The target is UPF0102 protein GYA69_04750, from bacteria.

Target sequence: MLINILRRKESLSLGARGEEAAKNYLKKLGYKIVALNFSNKSGRRLGEIDIIARDKNELVFVEVKTRMALNSSFSPLPEESITPAKLLKLNKAASFYLAKNNMQDVPYRFDAIAISVDATKLRATIRHIKNIFV

Starting binder sequence: DEEFDPEVERRDDEVIVYIKEVDSPKTFTVTPRRKSENEIELEMPPSAGVKDPELIEFILLVAIGFAV

Here is the predicted structure of the unmutated complex.
């Protein structure tokens, strides 16, 4: 029985709830969570990384997308595209993280996690797309 | 003080979500069923009375990270 109740969970955005789901999914796969919602705190905006995790010796920079399925009888997920501008920002934020932590020699990759939720059908799906950079 | 505070228990290959409403002695459970490698579906007893789409979405997001 859970005792502590946090009003903040009810006020979280869909994106924040999806990021928590992605974190739990990665932990279940054996990833180690290194950072959440990383950004530059110095007042300069280089972009944000939703999740930084470690898959064994490899750093994984993760972008999470969460959406509600349409309430029609069937609505296949459109192919998720991360725009070139978003990819650039992701790469800049990752480079900043690596430099800040003196990890330029650490192997790394970028992954995406797409979550779809359908409250009418009581269903959810999760897709983990590895190596979204070529 | 919180309206919804899910607790997740994992036993073998099962996930059980305990839901407690703020200021209520009542709890209820929801059992996500794995439909495929990437998909879950909630099994919700009629006695739970959960019809709010936003609550259902929240429960689904809590469950998908553990049940898949």
């Amino acid at each position: 029985m859970l005792i502590n109740i946090l009003r903040r969970k009810e006020s979280l955005s869909l994106g924040a709830r999806g990021e928590e789901a992605a974190k739990n999914y990665l932990k279940k796969l054996g990833y180690k969570i290194v950072a959440l919602n990383f950004s530059n705190k110095s007042g300069r905006r280089l972009g944000e990384i939703d999740i930084i995790a470690r898959d064994k010796n490899e750093l994984v920079f993760v972008e999470v997308k969460t959406r509600m399925a349409l309430n029609s009888s069937f609505s296949p997920l459109p192919e998720e595209s991360i725009t070139p501008a978003k990819l650039l920002k992701l790469n800049k934020a990752a480079s900043f993280y690596l430099a800040k932590n003196n990890m330029q020699d650490v192997p790394y990759r970028f992954d995406a996690i797409a979550i779809s939720v359908d409250a009418t059908k009581l269903r959810a799906t999760i897709r983990h797309i590895k190596n979204i950079f070529v | 003080d919180e309206e919804f505070d899910p607790e997740v228990e994992r036993r073998d290959d099962e996930v059980i979500v305990y839901i407690k409403e703020v200021d209520s002695p009542k709890t209820f459970t929801v059992t996500p069923r794995r439909k495929s490698e990437n998909e879950i579906e909630l099994e919700m007893p009629p006695s739970a009375g959960v019809k709010d789409p936003e609550l259902i979405e929240f429960i689904l997001l809590v469950a998908i990270g553990f049940a898949v």

All structures here are computed, and every change in binding reflects a model's assessment of the mutant's interface, not a measurement.

What happens when the starting binder, the first reference, takes P6K, L60P and F66K?

Prediction: The mutant is less likely to bind, by the model. In the binder's helix, L60 lies against target V117, L122, R123 and A124, while proline reaches only V117. F66 touches target N24 and hydrogen-bonds to K28 through its backbone, whereas K66 makes no steady contact, nor does either residue at position 6. The pose also shifts. Lost packing and a helix disturbed by proline are plausible causes, though the substitutions cannot be separated.

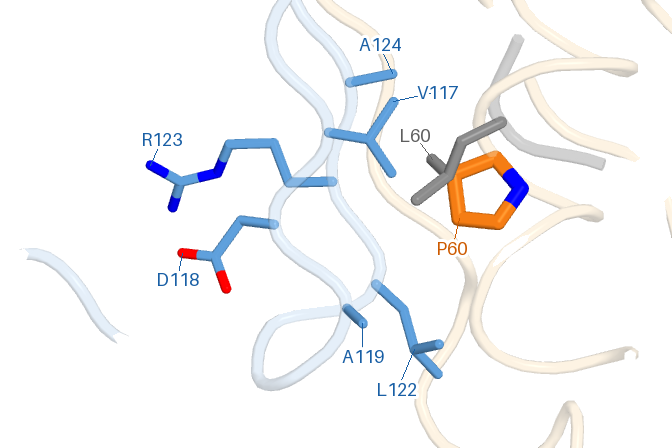
L60P near target V117, L122, R123 and A124, with the old side chain gray, the new one orange and target residues blue. Each close-up shows one of several predicted models, with close polar atoms joined by dashes; some don't hold up in repeat predictions, and the text doesn't count them.

How does the binder respond to D1Q, I40E and L42F?

Prediction: The combination is strongly deleterious in the model, which finds no reliable pose. In the reference, D1 has no steady contact, but I40 and L42 belong to the binder's fourth strand and form backbone hydrogen bonds with target A124 and L122, respectively. I40 also packs against A124, so a charge there may be costly, though the larger F42 could contribute too.

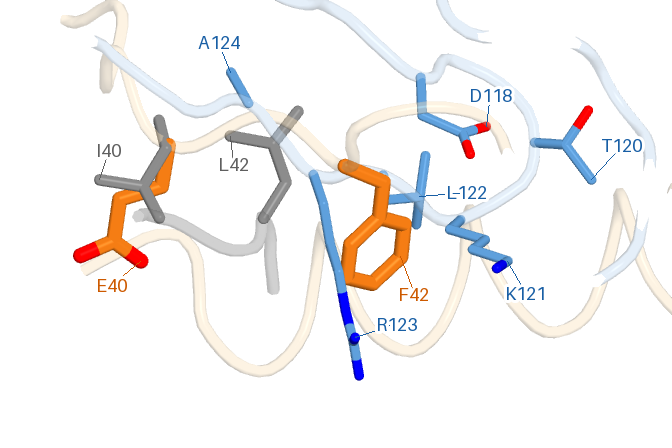
I40E and L42F overlaid on the earlier pose, near target L122, R123 and A124.

What does V68P do at the binder's C terminus?

Prediction: It outperforms the reference in silico and replaces it. V68 packs on target I126 and hydrogen-bonds to K28 through its backbone, while P68 only grazes K28. The gains lie elsewhere: binder D5 and E7 meet target L6 and N4, and binder R10 packs on K28. The fourth strand also pairs two residues further along the target, placing binder N38 opposite H128, L42 opposite A124 and M44 opposite L122. Proline may favor this arrangement indirectly, since its own contact explains little.

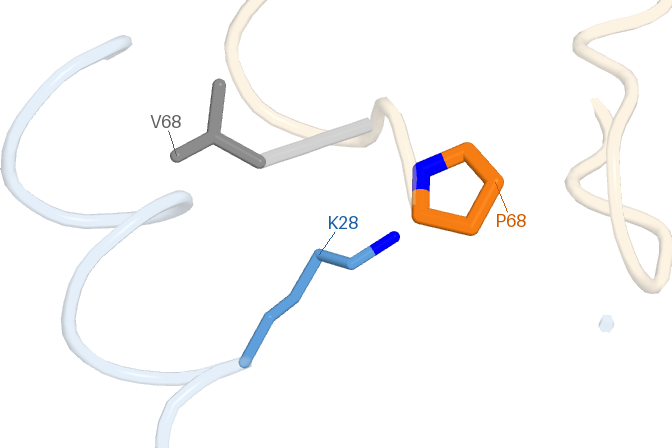
V68P beside target K28, with the old binder overlaid on the new pose.

What is the effect of M44L, in the fourth strand?

Prediction: The substitution is predicted to be neutral and is not kept. Leucine retains the backbone hydrogen bond to target L122 but loses methionine's packing against it. That suggests the backbone pairing matters more here than the exact hydrophobic side chain.

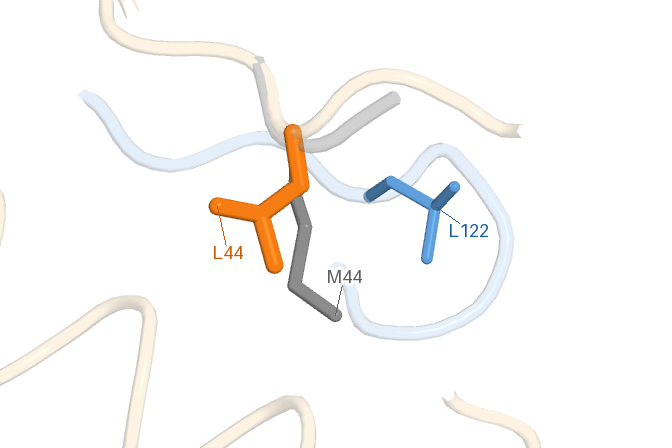
M44L beside target L122.

How do R10E, E43D and E57Y fare together?

Prediction: Predicted affinity is about the same, so the reference stays. At binder position 10, glutamate turns a like-charge encounter with target K28 into a salt bridge, but the backbone bond to target M1 is lost. D43 preserves the salt bridge to target R123, and Y57 adds target A119 to the M68 and V117 that E57 touches. These changes may offset one another, or each may matter little.

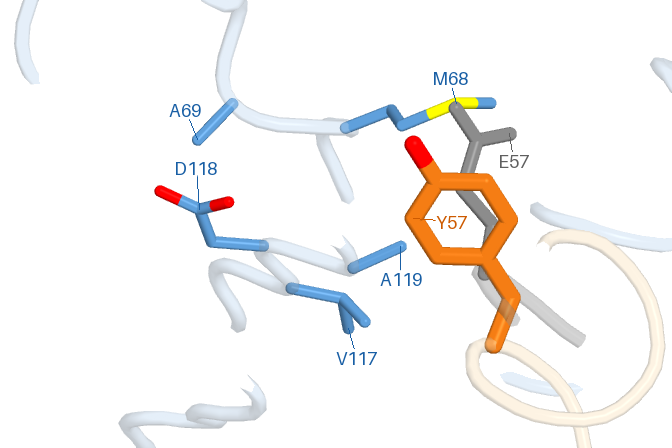
E57Y near target M68, V117 and A119.

What follows from L42Y, in the middle of the paired strand?

Prediction: The substitution is predicted to stabilize the complex, and this mutant becomes the reference. Tyrosine keeps leucine's backbone bond to target A124 and adds packing against I126. The pose shifts, bringing binder E43 against target R123 and binder L61 against target A21, while the contacts of binder D5 and E7 fall away. The ring's reach across the hydrophobic face of the target strand probably helps.

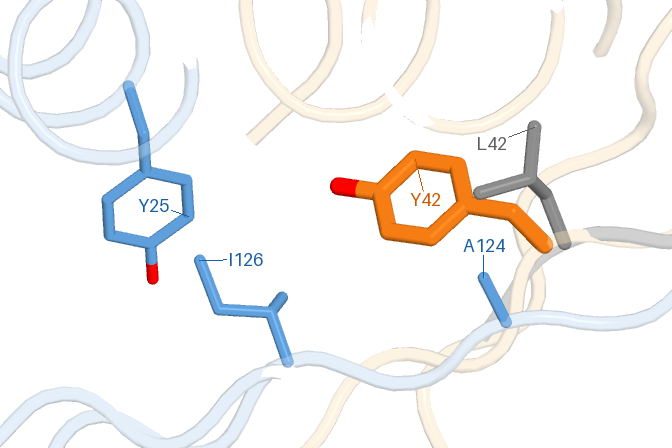
L42Y among target Y25, A124 and I126.

What about E2P, near the binder's N terminus?

Prediction: The mutant performs on a par with the reference in silico and is set aside. Neither residue holds a steady contact with the target, so this loop position seems to have little use for its charge or flexibility in the current pose.

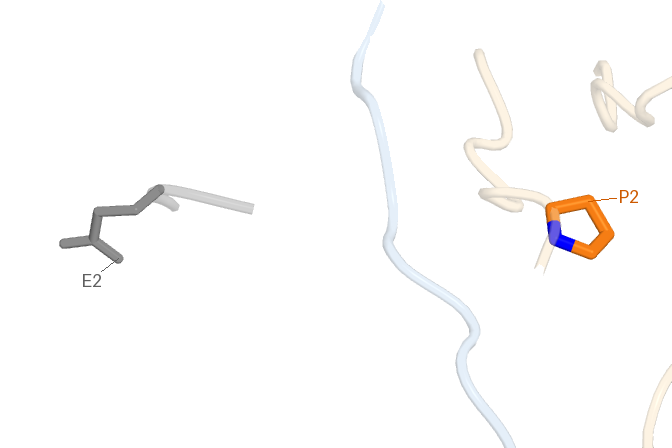
E2P, with the old binder overlaid on the new pose and no target residue close enough to draw.

What comes of combining F4Y, M44L and E54D?

Prediction: The set is predicted to be neutral, and none of it is carried forward. Binder position 4 stays clear of the target. L44 keeps the backbone bond to target L122 and this time also packs against it. In the helix, E54 brushes target E10 and D54 brushes target R17. These conservative changes leave the main contacts much as they are.

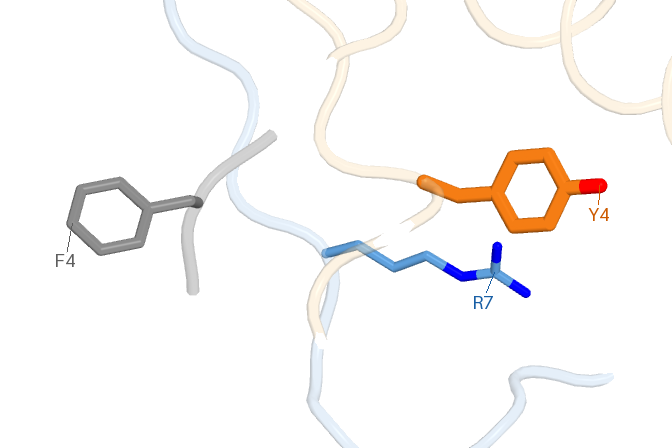
F4Y near target R7, with the old binder overlaid on the new pose.

How does N38D, in the loop before the fourth strand, affect the complex?

Prediction: Modelled stability is essentially unchanged, and N38 stays. Aspartate makes the same backbone bond to target H128, an interaction that needs no particular side chain. Neighboring binder E39 loses its salt bridge to target R127 at no evident cost.

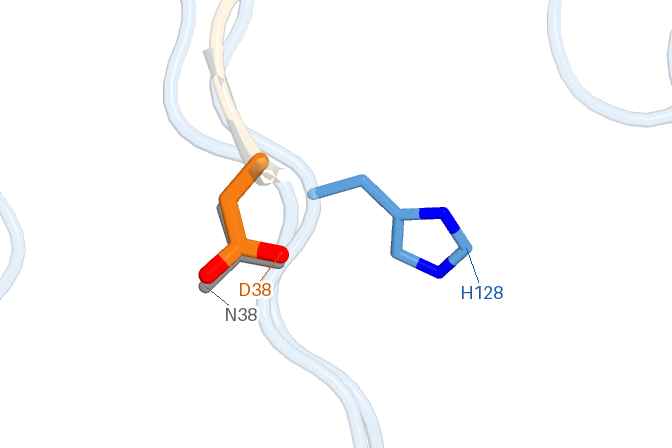
N38D beside target H128.

What does the model make of Y42W?

Prediction: Predicted affinity is lower, so tyrosine is retained. Tryptophan preserves the backbone bond to target A124 but loses the packing on I126. Its bulkier double ring may fit poorly here, giving up a contact without supplying another.

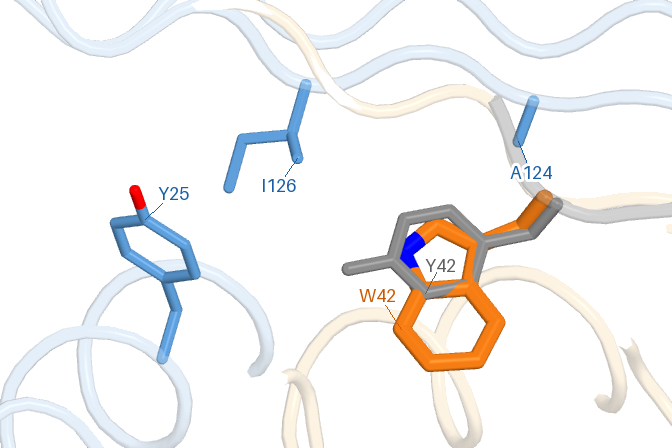
Y42W among target Y25, A124 and I126.

What happens when E54R reverses a charge on the binder's helix?

Prediction: The mutant is about as likely to bind as the reference, by the model, and is not adopted. Where glutamate only skims target E10, arginine forms a salt bridge with it and packs on target L6. The charges are complementary, but a peripheral ion pair may gain little over contact with water.

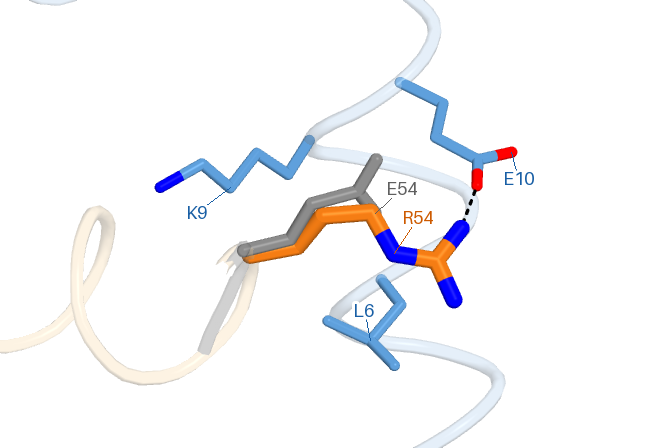
E54R near target L6, K9 and E10.

How does Y42I compare?

Prediction: It matches the reference in silico, and Y42 remains. Isoleucine keeps the backbone bond to target A124 and packs on that residue in place of I126. Binder M44 and F58 gain packing on target L122 and R17, while binder L60 and L61 lose it on A124 and A21. Contact with I126 from this position is therefore dispensable, perhaps because a strand-favoring, branched side chain can compensate nearby.

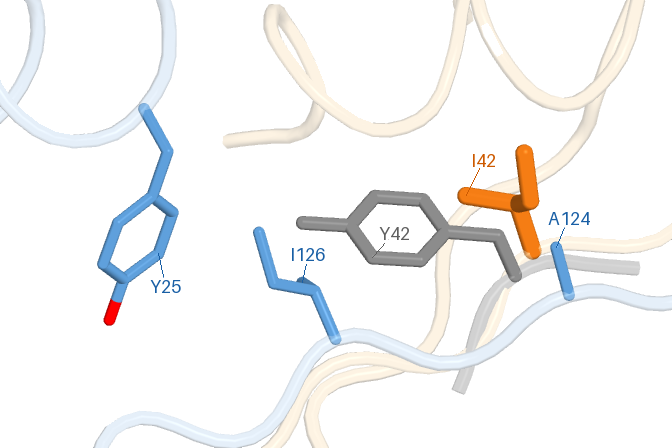
Y42I among target Y25, A124 and I126.

What does F4Y do alone?

Prediction: It is predicted to be neutral and is not kept. Phenylalanine, in the binder's first strand, has no steady contact, whereas tyrosine settles against target M1 and I5. This added packing near the target's N terminus brings no computed benefit.

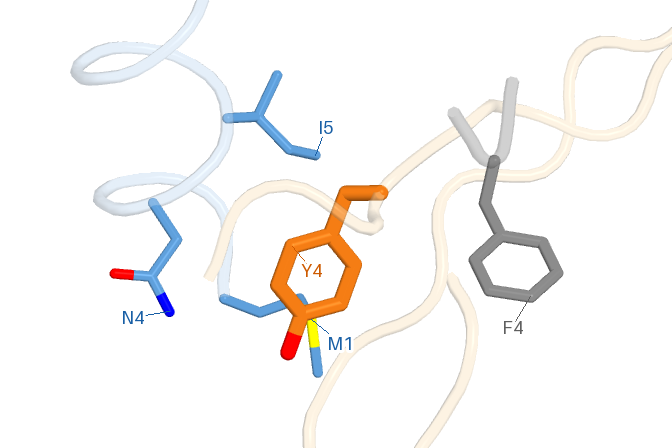
F4Y near target M1, N4 and I5, with the old binder overlaid on the new pose.

What is the result of V22I, in a binder loop?

Prediction: Predicted affinity hardly moves, and the reference stands. Neither valine nor isoleucine engages the target steadily, so the extra carbon appears to have nothing to contribute to the interface.

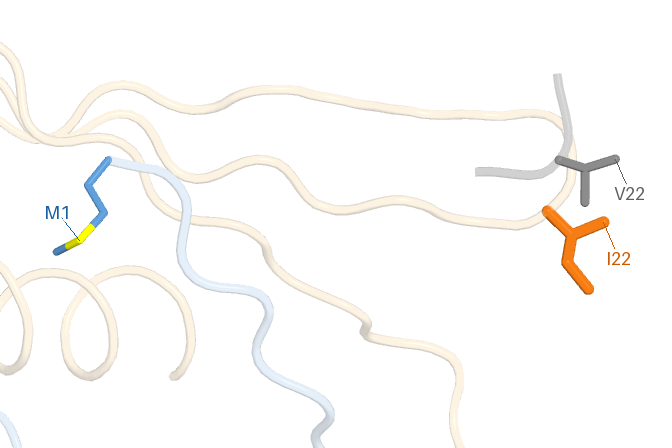
V22I near target M1.

How does the binder respond to E39D, L60D and I64V?

Prediction: Together they are predicted to destabilize the complex severely, leaving no dependable pose, and they are dropped. In the reference, E39 forms a salt bridge with target R127, L60 rests on L122, R123 and A124, and I64 touches I126. All three side chains become shorter, but the likeliest problem is the charge that D60 brings to a largely hydrophobic patch.

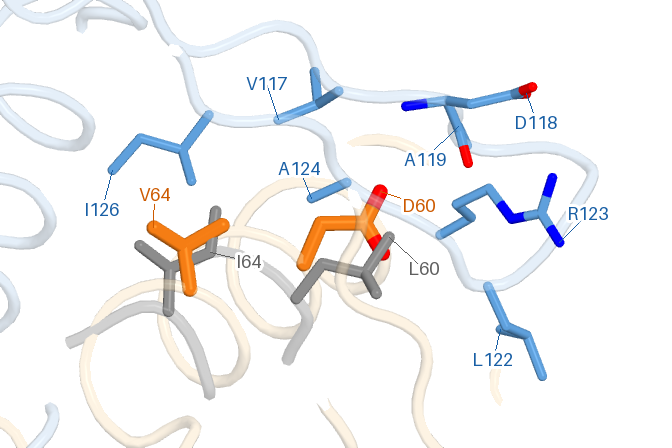
L60D and I64V near target V117, L122, R123, A124 and I126.

What does L55V change, early in the helix?

Prediction: The modelled effect is neutral, so L55 stays. Leucine has no steady contact, and valine makes only glancing ones with target L2 and L6. The position seems too marginal to the interface for this change to matter.

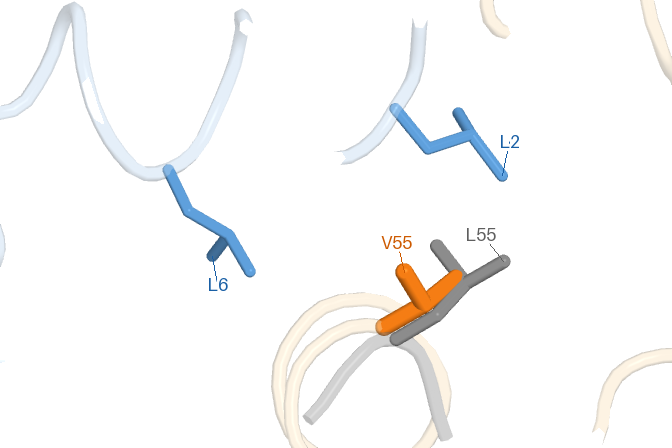
L55V near target L2 and L6.

How does N38T fare?

Prediction: The mutant runs level with the reference in silico and is not taken forward. Threonine keeps the backbone bond to target H128 and adds packing on I129. With asparagine, aspartate and threonine all performing alike, the backbone appears to do the work here.

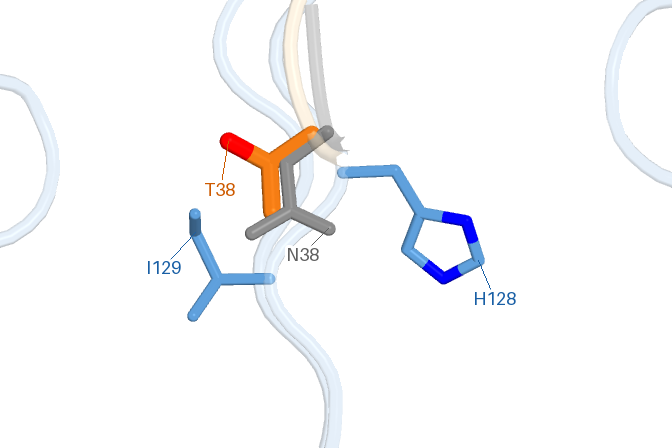
N38T beside target H128 and I129.

What does L60D do on its own?

Prediction: The binder is far less likely to bind, by the model, and cannot be placed with confidence. L60 is retained. Aspartate removes leucine's packing on target L122, R123 and A124, and would probably bury a carboxylate there, despite the nearby arginine. This substitution alone is enough to reproduce the collapse seen alongside E39D and I64V.

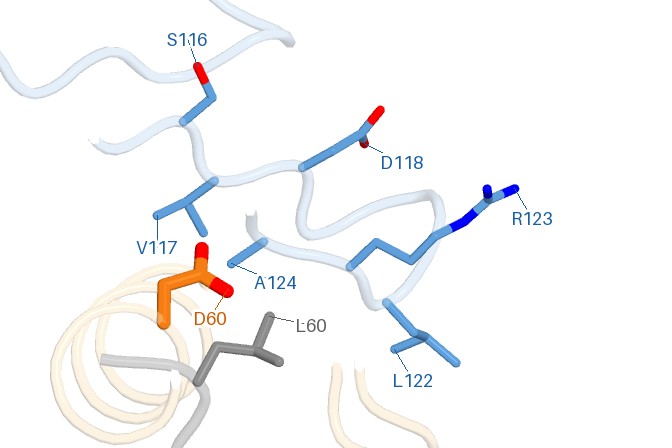
L60D overlaid on the earlier pose, near target V117, L122, R123 and A124.

What happens with F4Y, P6A and P45A together?

Prediction: The combination is predicted to be beneficial and becomes the reference. F4 and P6 have no steady contacts, but Y4 and A6 form backbone hydrogen bonds with target R7 and I5. Binder V8 pairs with target I3, and binder D5 and E7 pack on L6 and N4, joining the first strand to the target's N-terminal segment. Position 45 just grazes target L122 before and after. Alanine supplies the backbone NH that proline lacks, making P6A a plausible contributor, especially as F4Y alone is neutral. Neither proline substitution is tested separately, however.

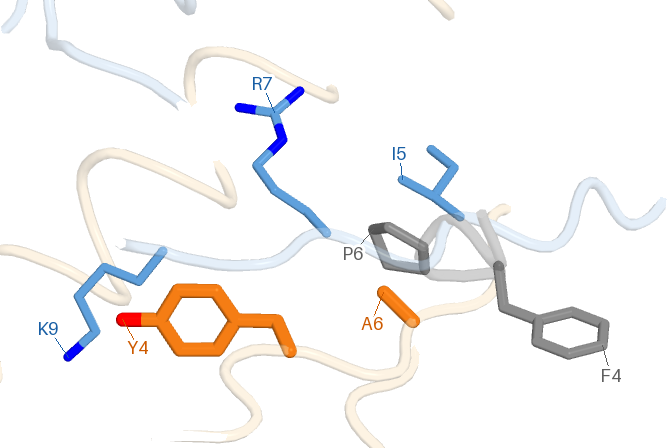
F4Y and P6A near target I5, R7 and K9, with the old binder overlaid on the new pose.

The best design overall carries F4Y, P6A, L42Y, P45A and V68P. It far outperforms the starting binder in silico, with a confidently modelled interface.

Its sequence is: DEEYDAEVERRDDEVIVYIKEVDSPKTFTVTPRRKSENEIEYEMAPSAGVKDPELIEFILLVAIGFAP

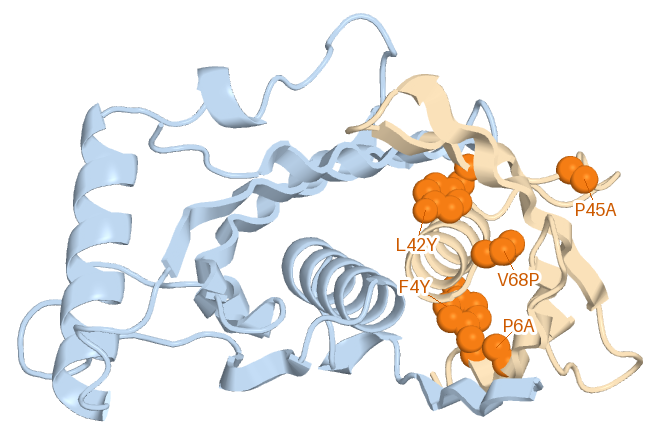
The whole final complex, with the target pale blue, the binder pale orange and side chains that differ from the start as orange spheres.

What does this target want from a binder?

The predictions favor backbone pairing along two target strands. Binder positions 38, 40, 42 and 44 pair with target H128, I126, A124 and L122, while positions 4, 6 and 8 pair with R7, I5 and I3. Position 42 does well with tyrosine or isoleucine, and less well with leucine or tryptophan. Position 44 accepts methionine or leucine, and 38 accepts several small polar residues. Alanine at 6 leaves the backbone free to pair, and proline is favored at the terminal position 68.

The predictions also favor a hydrophobic helix face, above all leucine at 60 against target V117, L122, R123 and A124. Binder I56, L61, V62, I64 and F66 extend that surface toward target A119, A21, I5, Y25 and I3. Acidic residues at binder positions 41, 43 and 57 complement target R123 and R17, although new salt bridges elsewhere bring no predicted gain.

The clearest thing to avoid is aspartate at 60. Proline at 60 and glutamate at 40 are also suspect, though each appears only alongside other substitutions.